Designing a minibinder against a Kribbella acetyltransferase

The site on this target, a putative GNAT family acetyltransferase from Kribbella, posed a problem of mixed chemistry. Its hydrophobic side chains lay among arginines and histidines, so a binder had to cover greasy surface without leaving charged and polar groups stranded. All structures and binding effects described here were computational predictions, not measurements.

The target sequence was: MSSEGQAAAAEDLIDNTGQGRFELCRDGELVGWLYYTHLRPNRYALQHTEVESSHQHQGVAGAMVRRVLDEIRSREGTITAICPFVVDYLSRTTTYADLIDGRHPGYSNRAAAESAARAKAGG

The starting binder, 64 residues long, was: MIEKEADLKLKGKDYTLIVSFVKDSNGSYYPIVDMFDKDGNEEDVYPNEKVEKMVAKLKYKFLN

Here is the predicted structure of the unmutated complex.
């Protein structure tokens, strides 16, 4: 437990390299996770976002994406935006535009990301 | 993640493609294509029909 008792103490981002996902924990409880693949030279392909069912519609995904993007920036990394939620998030702000990988930016809009994702699921 | 390598000739020059296939939310594969010349220098990959056909071929092979 953090002695600070505020956002840092109540909310932690954990990099689960073994499962290839960032994990957002609130008060020690896993509330969301974001699957990724780390590629050369220091590119993070952000693949899929999930939120624990009882925490949906509470801003968890947005909070998690912000923390993940801040962390990747601190690692001097870039991102390839594949996950529809991440693509949509980036479309609504310029704060993280500098992280988008120049060679492999990923999808440019949510509709493209969702269309590709749904092709296999059978919709 | 699935990685595949292929050789490709463009405009008389030989290149090596390294394609990293990463899964999206529904289990479909997104291709991240890196292209290198014979000296190992990385090249930008702009829309190119020959590259797209090779990527599709590599994807089809490991899915079947």
């Amino acid at each position: 437990m953090s002695s600070e008792g505020q956002a840092a103490a109540a909310e932690d981002l954990i990099d689960n390299t073994g499962q290839g996902r960032f994990e957002l924990c609130r008060d020690g409880e896993l509330v969301g996770w974001l699957y990724y693949t780390h590629l050369r030279p220091n590119r993070y392909a952000l693949q899929h976002t999930e939120v624990e069912s009882s925490h949906q519609h509470q801003g968890v995904a947005g909070a998690m994406v912000r923390r993940v993007l801040d962390e990747i920036r601190s690692r001097e990394g870039t991102i390839t935006a594949i996950c529809p939620f991440v693509v949509d998030y980036l479309s609504r702000t310029t704060t993280y535009a500098d992280l988008i990988d120049g060679r492999h930016p990923g999808y440019s809009n949510r509709a493209a990301a969702e269309s590709a994702a749904r092709a296999k699921a059978g919709g | 993640m699935i990685e595949k390598e292929a050789d490709l000739k463009l405009k008389g020059k030989d290149y090596t493609l390294i394609v990293s296939f990463v899964k999206d939310s529904n289990g479909s594969y997104y291709p991240i294509v890196d292209m290198f010349d014979k000296d190992g220098n990385e090249e930008d990959v702009y829309p190119n029909e020959k590259v797209e056909k090779m990527v599709a071929k590599l994807k089809y092979k490991f899915l079947n």

Each mutant was made from the best design so far, called the current lead, and compared with it. Residues belong to the binder unless assigned to the target.

The first mutant combined V22R and D24E on the second strand. Val22 had packed against target Thr37 and Gln47, while Asp24 grazed target Gln47, Ile82 and Ala117. Predicted binding fell far below the current lead, and no reliable pose emerged. A long, charged arginine may not have fitted where a compact valine sat, though the glutamate could also have contributed.

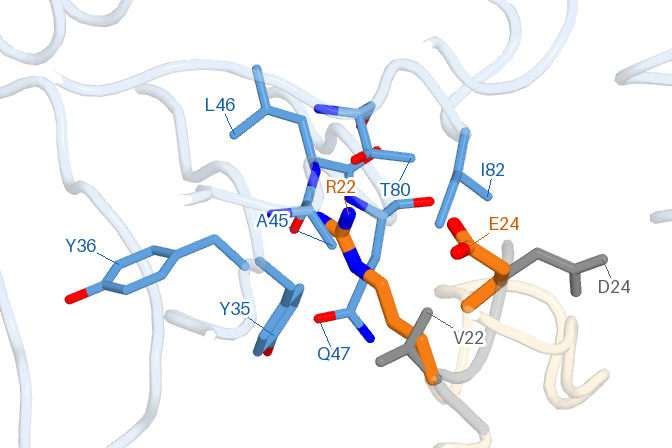
V22R and D24E laid onto the earlier pose near target Ala45, Gln47 and Ile82, with old side chains gray, new ones orange and target residues blue. These views use one predicted model apiece and draw its polar contacts as dashes; a bond that most other predictions lack is treated as absent in the text.

S25I and F36R came next. Ser25, in a loop, had hydrogen-bonded to and rested against target His48, and Phe36 had lain against target Arg40. Together the mutations were predicted to impair binding. Ile25 still touched the histidine but had no hydroxyl to bond with it, and Arg36 made no lasting contact. The missing hydrogen bond or a positive charge near target Arg40 may have outweighed new packing by Val22 and Ile32.

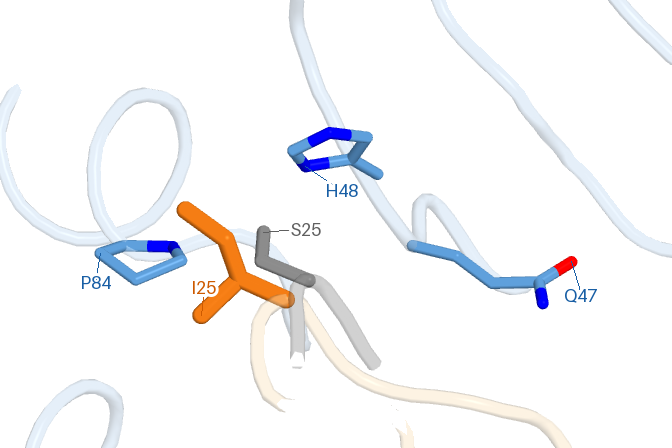
S25I beside target Gln47, His48 and Pro84.

P47G and L63P altered a loop proline and a helix leucine, neither in steady contact with the target. Modelled binding went down. The new residues made no contact either, and Ser28 came away from target Lys120. Glycine loosens loops and proline disrupts helices, so the cost may have lain in the binder's own fold.

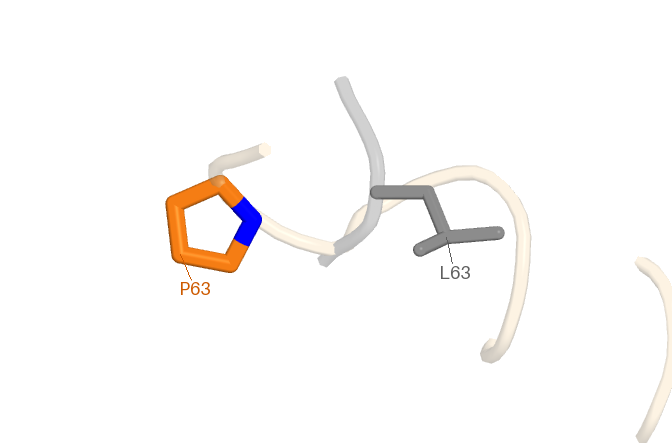
L63P, with the old binder laid onto the new pose and no target residue near enough to draw.

S20F and Y30F changed the second and third strands. Ser20 had only brushed target Leu39, whereas Tyr30 had packed against target Ile82 and Tyr107. Predicted affinity rose, and this mutant became the current lead. Phe20 covered target Leu39 and Arg40, and Phe30 kept the tyrosine's partners. Glu3 gained a salt bridge to target Arg40, Asp34 gained one to target Arg43, and Ile32 reached target Thr80, although Ser28 and Phe36 lost their packing. The ring at position 20 plausibly filled space that serine had left open, but the two mutations were not tested separately.

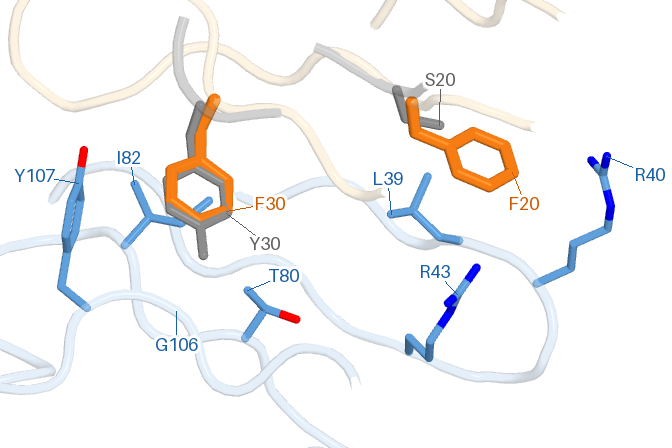
S20F and Y30F among target Leu39, Arg40, Ile82 and Tyr107.

I18E and S28D added acids where Ile18 had skimmed target Arg40 and Ser28 had skimmed target Lys120. With both in place, the binder was expected to bind much worse. Glu18 did pair with target Arg40, but the salt bridges of Glu3 and Asp34 disappeared, and Asp28 found no partner. The new acid may simply have competed with existing ones, a reminder that an added ion pair need not be a net gain.

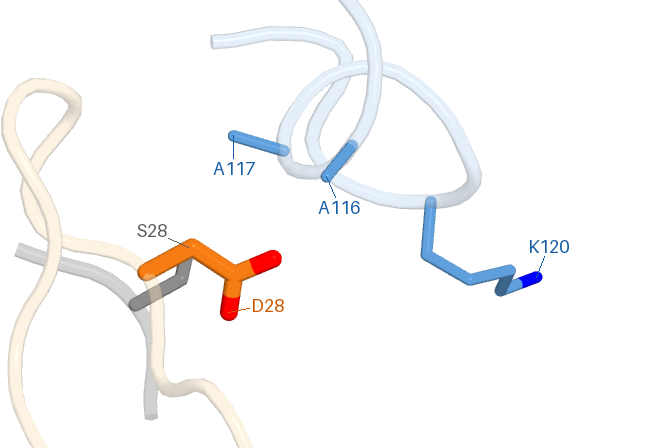
S28D near target Ala116, Ala117 and Lys120.

T16D and Y46L replaced a strand threonine and a loop tyrosine that had no stable target contacts. The prediction was essentially unchanged, and the current lead was kept. Neither new side chain engaged the target, which suggested that these positions tolerated some variation.

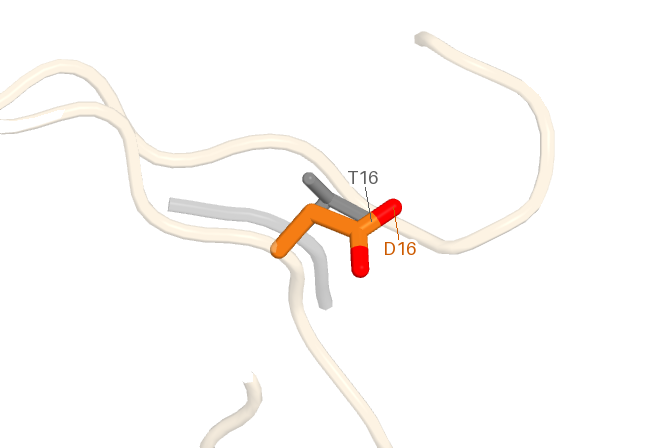
T16D, with no target residue near enough to draw.

D34Y was paired with E43D. Asp34 had bridged to target Arg43 and hydrogen-bonded to target His104, while Glu43 barely reached target Arg103. The pair was predicted to impair binding severely, and the complex could not be modelled with confidence. The likelier cause was the exchange of a small carboxylate serving two partners for a bulky, neutral ring.

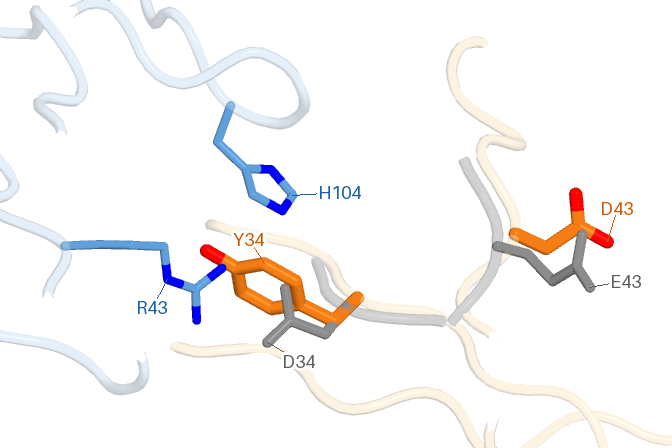
D34Y and E43D laid onto the earlier pose, with target Arg43 and His104.

M1F and D44E affected two loop residues. Met1 had rested on target Thr37 and Leu39, and Asp44 had formed a salt bridge with target Arg103. Computed binding dropped. Phe1 kept the methionine's partners, but Glu44 only grazed the arginine. Its extra methylene probably misplaced the carboxylate, since a salt bridge depends on geometry as well as charge.

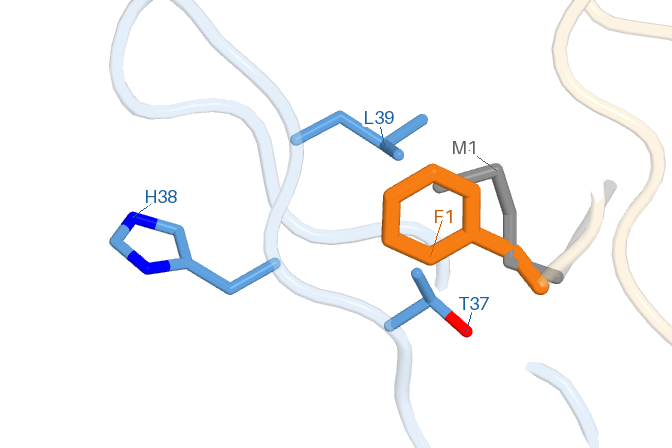
M1F beside target Thr37, His38 and Leu39.

E3K and F20H both changed neighbors of target Arg40. Glu3 had paired with it, and Phe20 had covered it along with target Leu39. Predicted affinity sank far below the current lead. Lys3 made no steady contact, His20 held only the leucine, and the pose shifted, costing contacts at Met1, Ser25 and Ile32. Charge reversal beside an arginine and a smaller, more polar ring were both plausible causes.

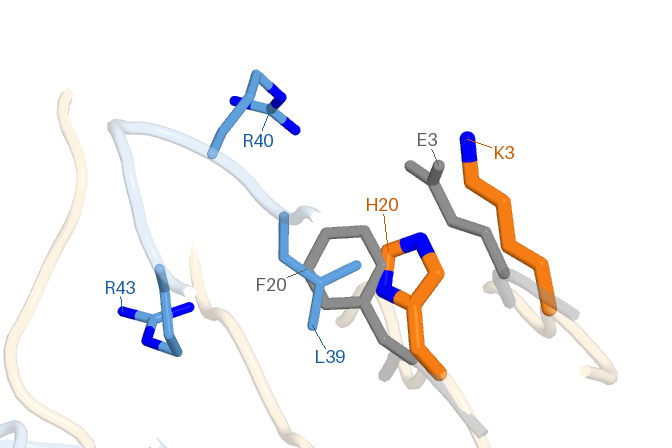
E3K and F20H near target Leu39, Arg40 and Arg43.

F30V and V33H fell on the third strand. Phe30 had spanned target Ile82 and Tyr107, and the backbone of Val33 had hydrogen-bonded to target His104. This mutant was expected to bind far less well. Val30 reached only the isoleucine. His33 kept the backbone bond and leaned on target His104, but Asp34 lost its bond to that residue. Valine seemed too short to replace the ring, and the new histidine may have disturbed its neighbor.

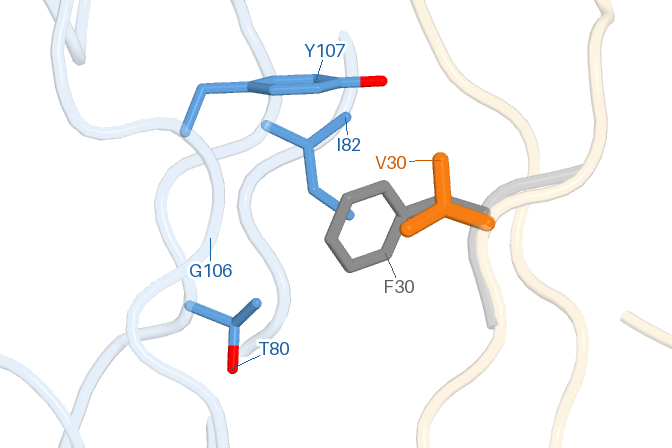
F30V with target Thr80, Ile82 and Tyr107.

V33A and E43G trimmed Val33, with its backbone bond to target His104, and Glu43, which lay at the fringe of target Arg103. The result was a large predicted regression. Ala33 retained its bond and Gly43 gained a backbone bond to the arginine, yet Met1 left target Leu39 and Glu3 lost its salt bridge. The local contacts did not explain this. Valine favors strands and glycine adds flexibility, so the binder may have held its shape less well.

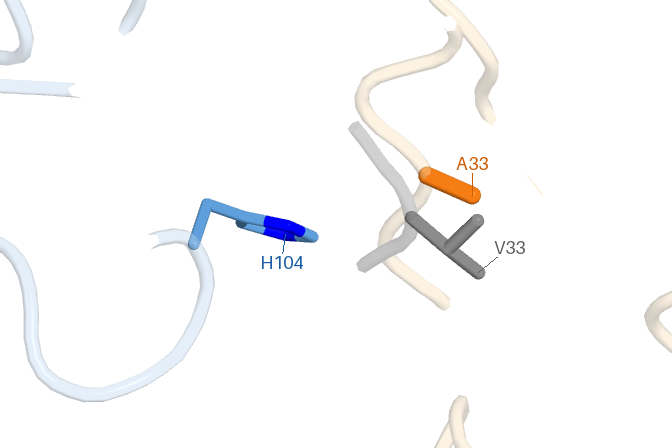
V33A beside target His104.

M1N and E3K changed Met1, which had packed against target Thr37 and Leu39, and Glu3, the partner of target Arg40. They were predicted to weaken binding greatly. Asn1 hydrogen-bonded to the threonine but gave up the hydrophobic packing, and Lys3 again found no partner. Asp34, Phe36 and Glu42 picked up contacts with target Arg40, apparently without making up the loss.

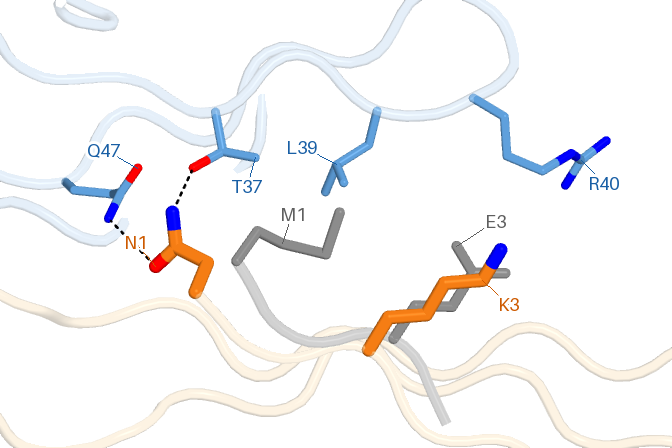
M1N and E3K near target Thr37, Leu39 and Arg40.

F20L was combined with E42Q. Phe20 had covered target Leu39 and Arg40, and Glu42 had both lain along target Arg103 and paired with its charge. Modelled binding was sharply down. Leu20 touched only the leucine, and neutral Gln42 kept its packing but not its salt bridge. Glu3 also lost its salt bridge, and Ile32 slipped off target Leu39 and Thr80. Hydrophobicity alone seemed insufficient at position 20, although the lost charge at 42 could have shared the blame.

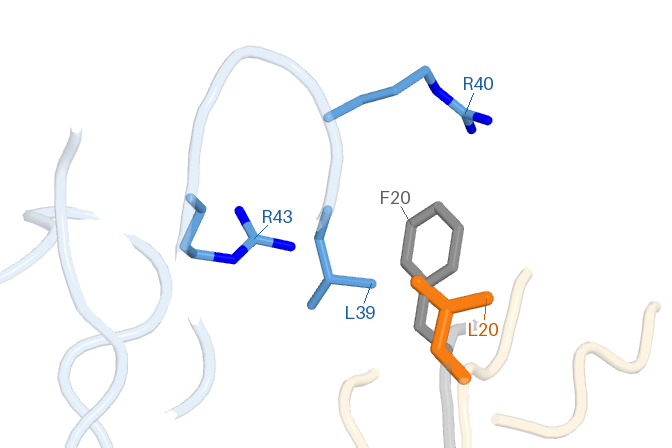
F20L with target Leu39, Arg40 and Arg43.

K23L and V45A replaced Lys23, whose backbone hydrogen-bonded to target Gln47, and Val45, a loop residue with no steady target contact. Predicted affinity climbed, and this mutant became the current lead, keeping S20F and Y30F. Leu23 made the same backbone bond and Ala45 stayed off the target, so contacts did not explain the gain. Removing a positive charge near a basic site, or steadying the binder's fold, might have helped.

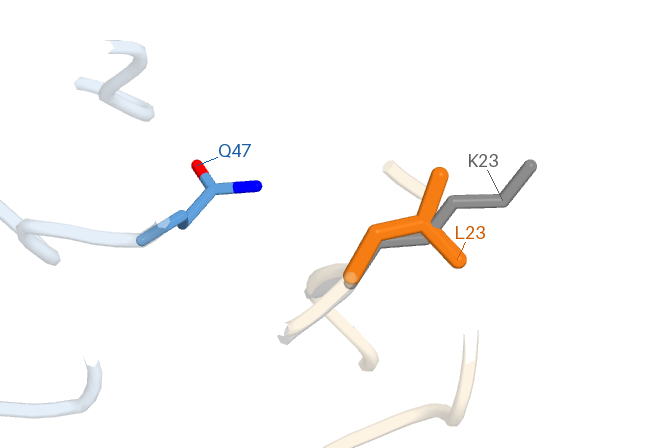
K23L beside target Gln47.

M1F returned alongside I32F. Met1 had contacted target Thr37 and Leu39, and Ile32 had nestled among target Leu39, Thr80 and His104. With the two rings in place, the binder was expected to bind much more weakly. Phe1 kept the same partners and Phe32 added target Ala45, but hydrogen bonds from Asp34 to target His104 and from Glu42 to target Arg103 vanished. The extra bulk may have wedged these polar partners apart.

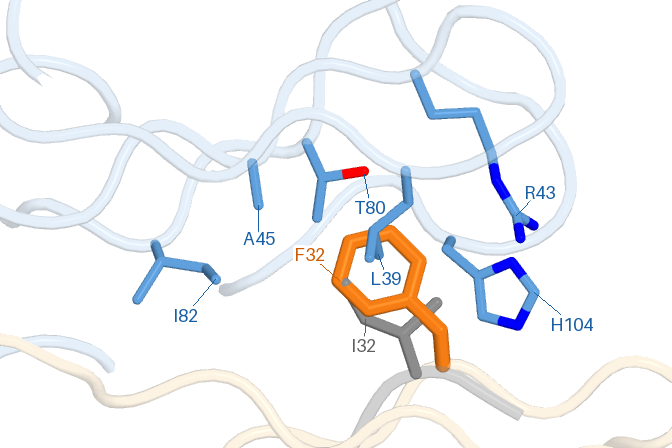
I32F among target Leu39, Ala45, Thr80 and His104.

F20Q and E43M replaced the ring over target Leu39 and Arg40 and the glutamate that grazed target Arg103. Computed binding fell far short of the current lead. Gln20 scarcely touched the leucine, Met43 remained marginal, and contacts at Val22, Ile32 and Asp34 were lost. Like histidine and leucine, glutamine failed to cover target Arg40, supporting the inference that a broad, nonpolar ring suited this spot.

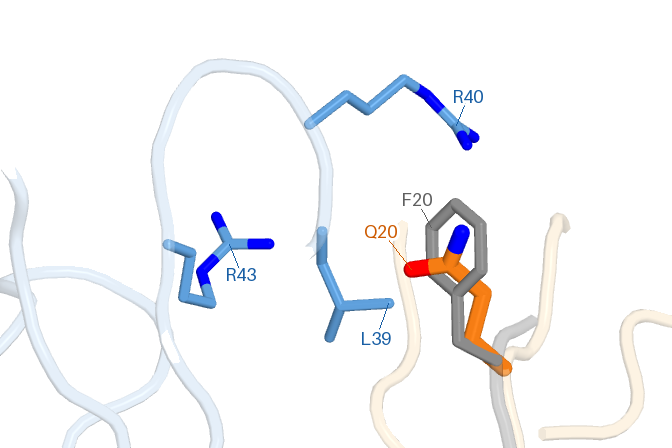
F20Q near target Leu39, Arg40 and Arg43.

S28W and V33D changed Ser28, which brushed target Ala117 and Lys120, and Val33, with its backbone bond to target His104. They were predicted to impair binding heavily, and no dependable pose was found. Tryptophan may have been too large, while aspartate, like alanine and histidine, favors strands less than valine does.

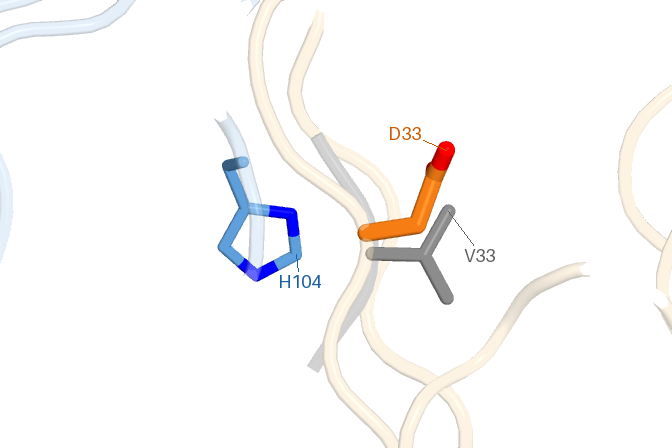
V33D laid onto the earlier pose beside target His104.

E3M and D34G removed two acids. Glu3 had paired with target Arg40, and Asp34 had engaged target Arg43 and His104. Modelled binding dropped steeply, again without a trustworthy pose. Neither methionine nor glycine could form a salt bridge, which probably left this basic patch poorly matched.

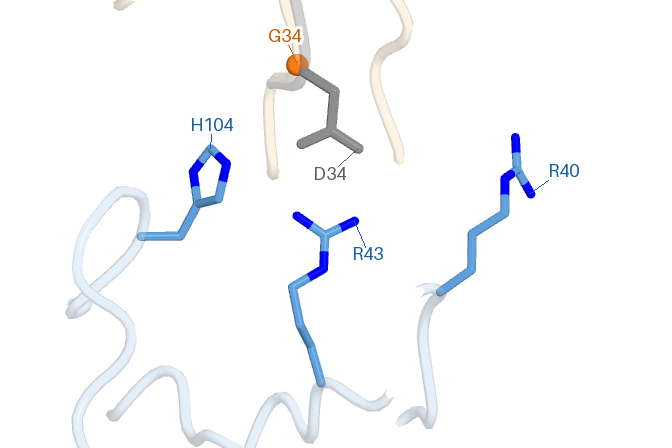
E3M's partner mutation, D34G, laid onto the earlier pose near target Arg40, Arg43 and His104.

The best design overall carried S20F, K23L, Y30F and V45A. It was predicted to bind far better than the starting binder, with a confidently modelled interface.

Its sequence was: MIEKEADLKLKGKDYTLIVFFVLDSNGSYFPIVDMFDKDGNEEDAYPNEKVEKMVAKLKYKFLN

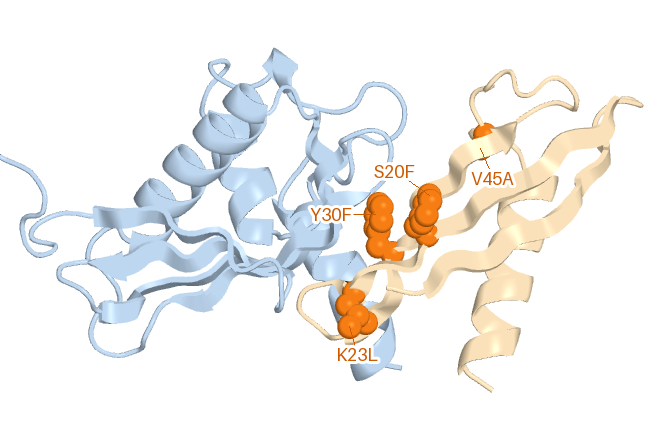
The final complex, with the target pale blue, the binder pale orange and side chains that differ from the start shown as orange spheres.

Because mutations always came in pairs, the lessons for individual positions remained inferences. The predictions favored a hydrophobic center, with Phe20 over target Leu39 and Arg40 and an aromatic ring at 30 against target Ile82 and Tyr107. Around these they favored aliphatic side chains: Met1 and Val22 by target Thr37, and Ile32 among target Leu39, Thr80 and His104. Hydrogen bonds came from the backbones of Leu23 and Val33 to target Gln47 and His104, and from Ser25 to target His48.

The predictions also favored acids of the right reach, with Glu3 at target Arg40, Asp34 at target Arg43 and His104, and Glu42 and Asp44 at target Arg103. They weighed against removing or reversing those charges, crowding in further acids, shrinking the rings at 20 and 30, adding bulk at 22 or 32, and replacing Val33 or other residues likely to support the binder's fold.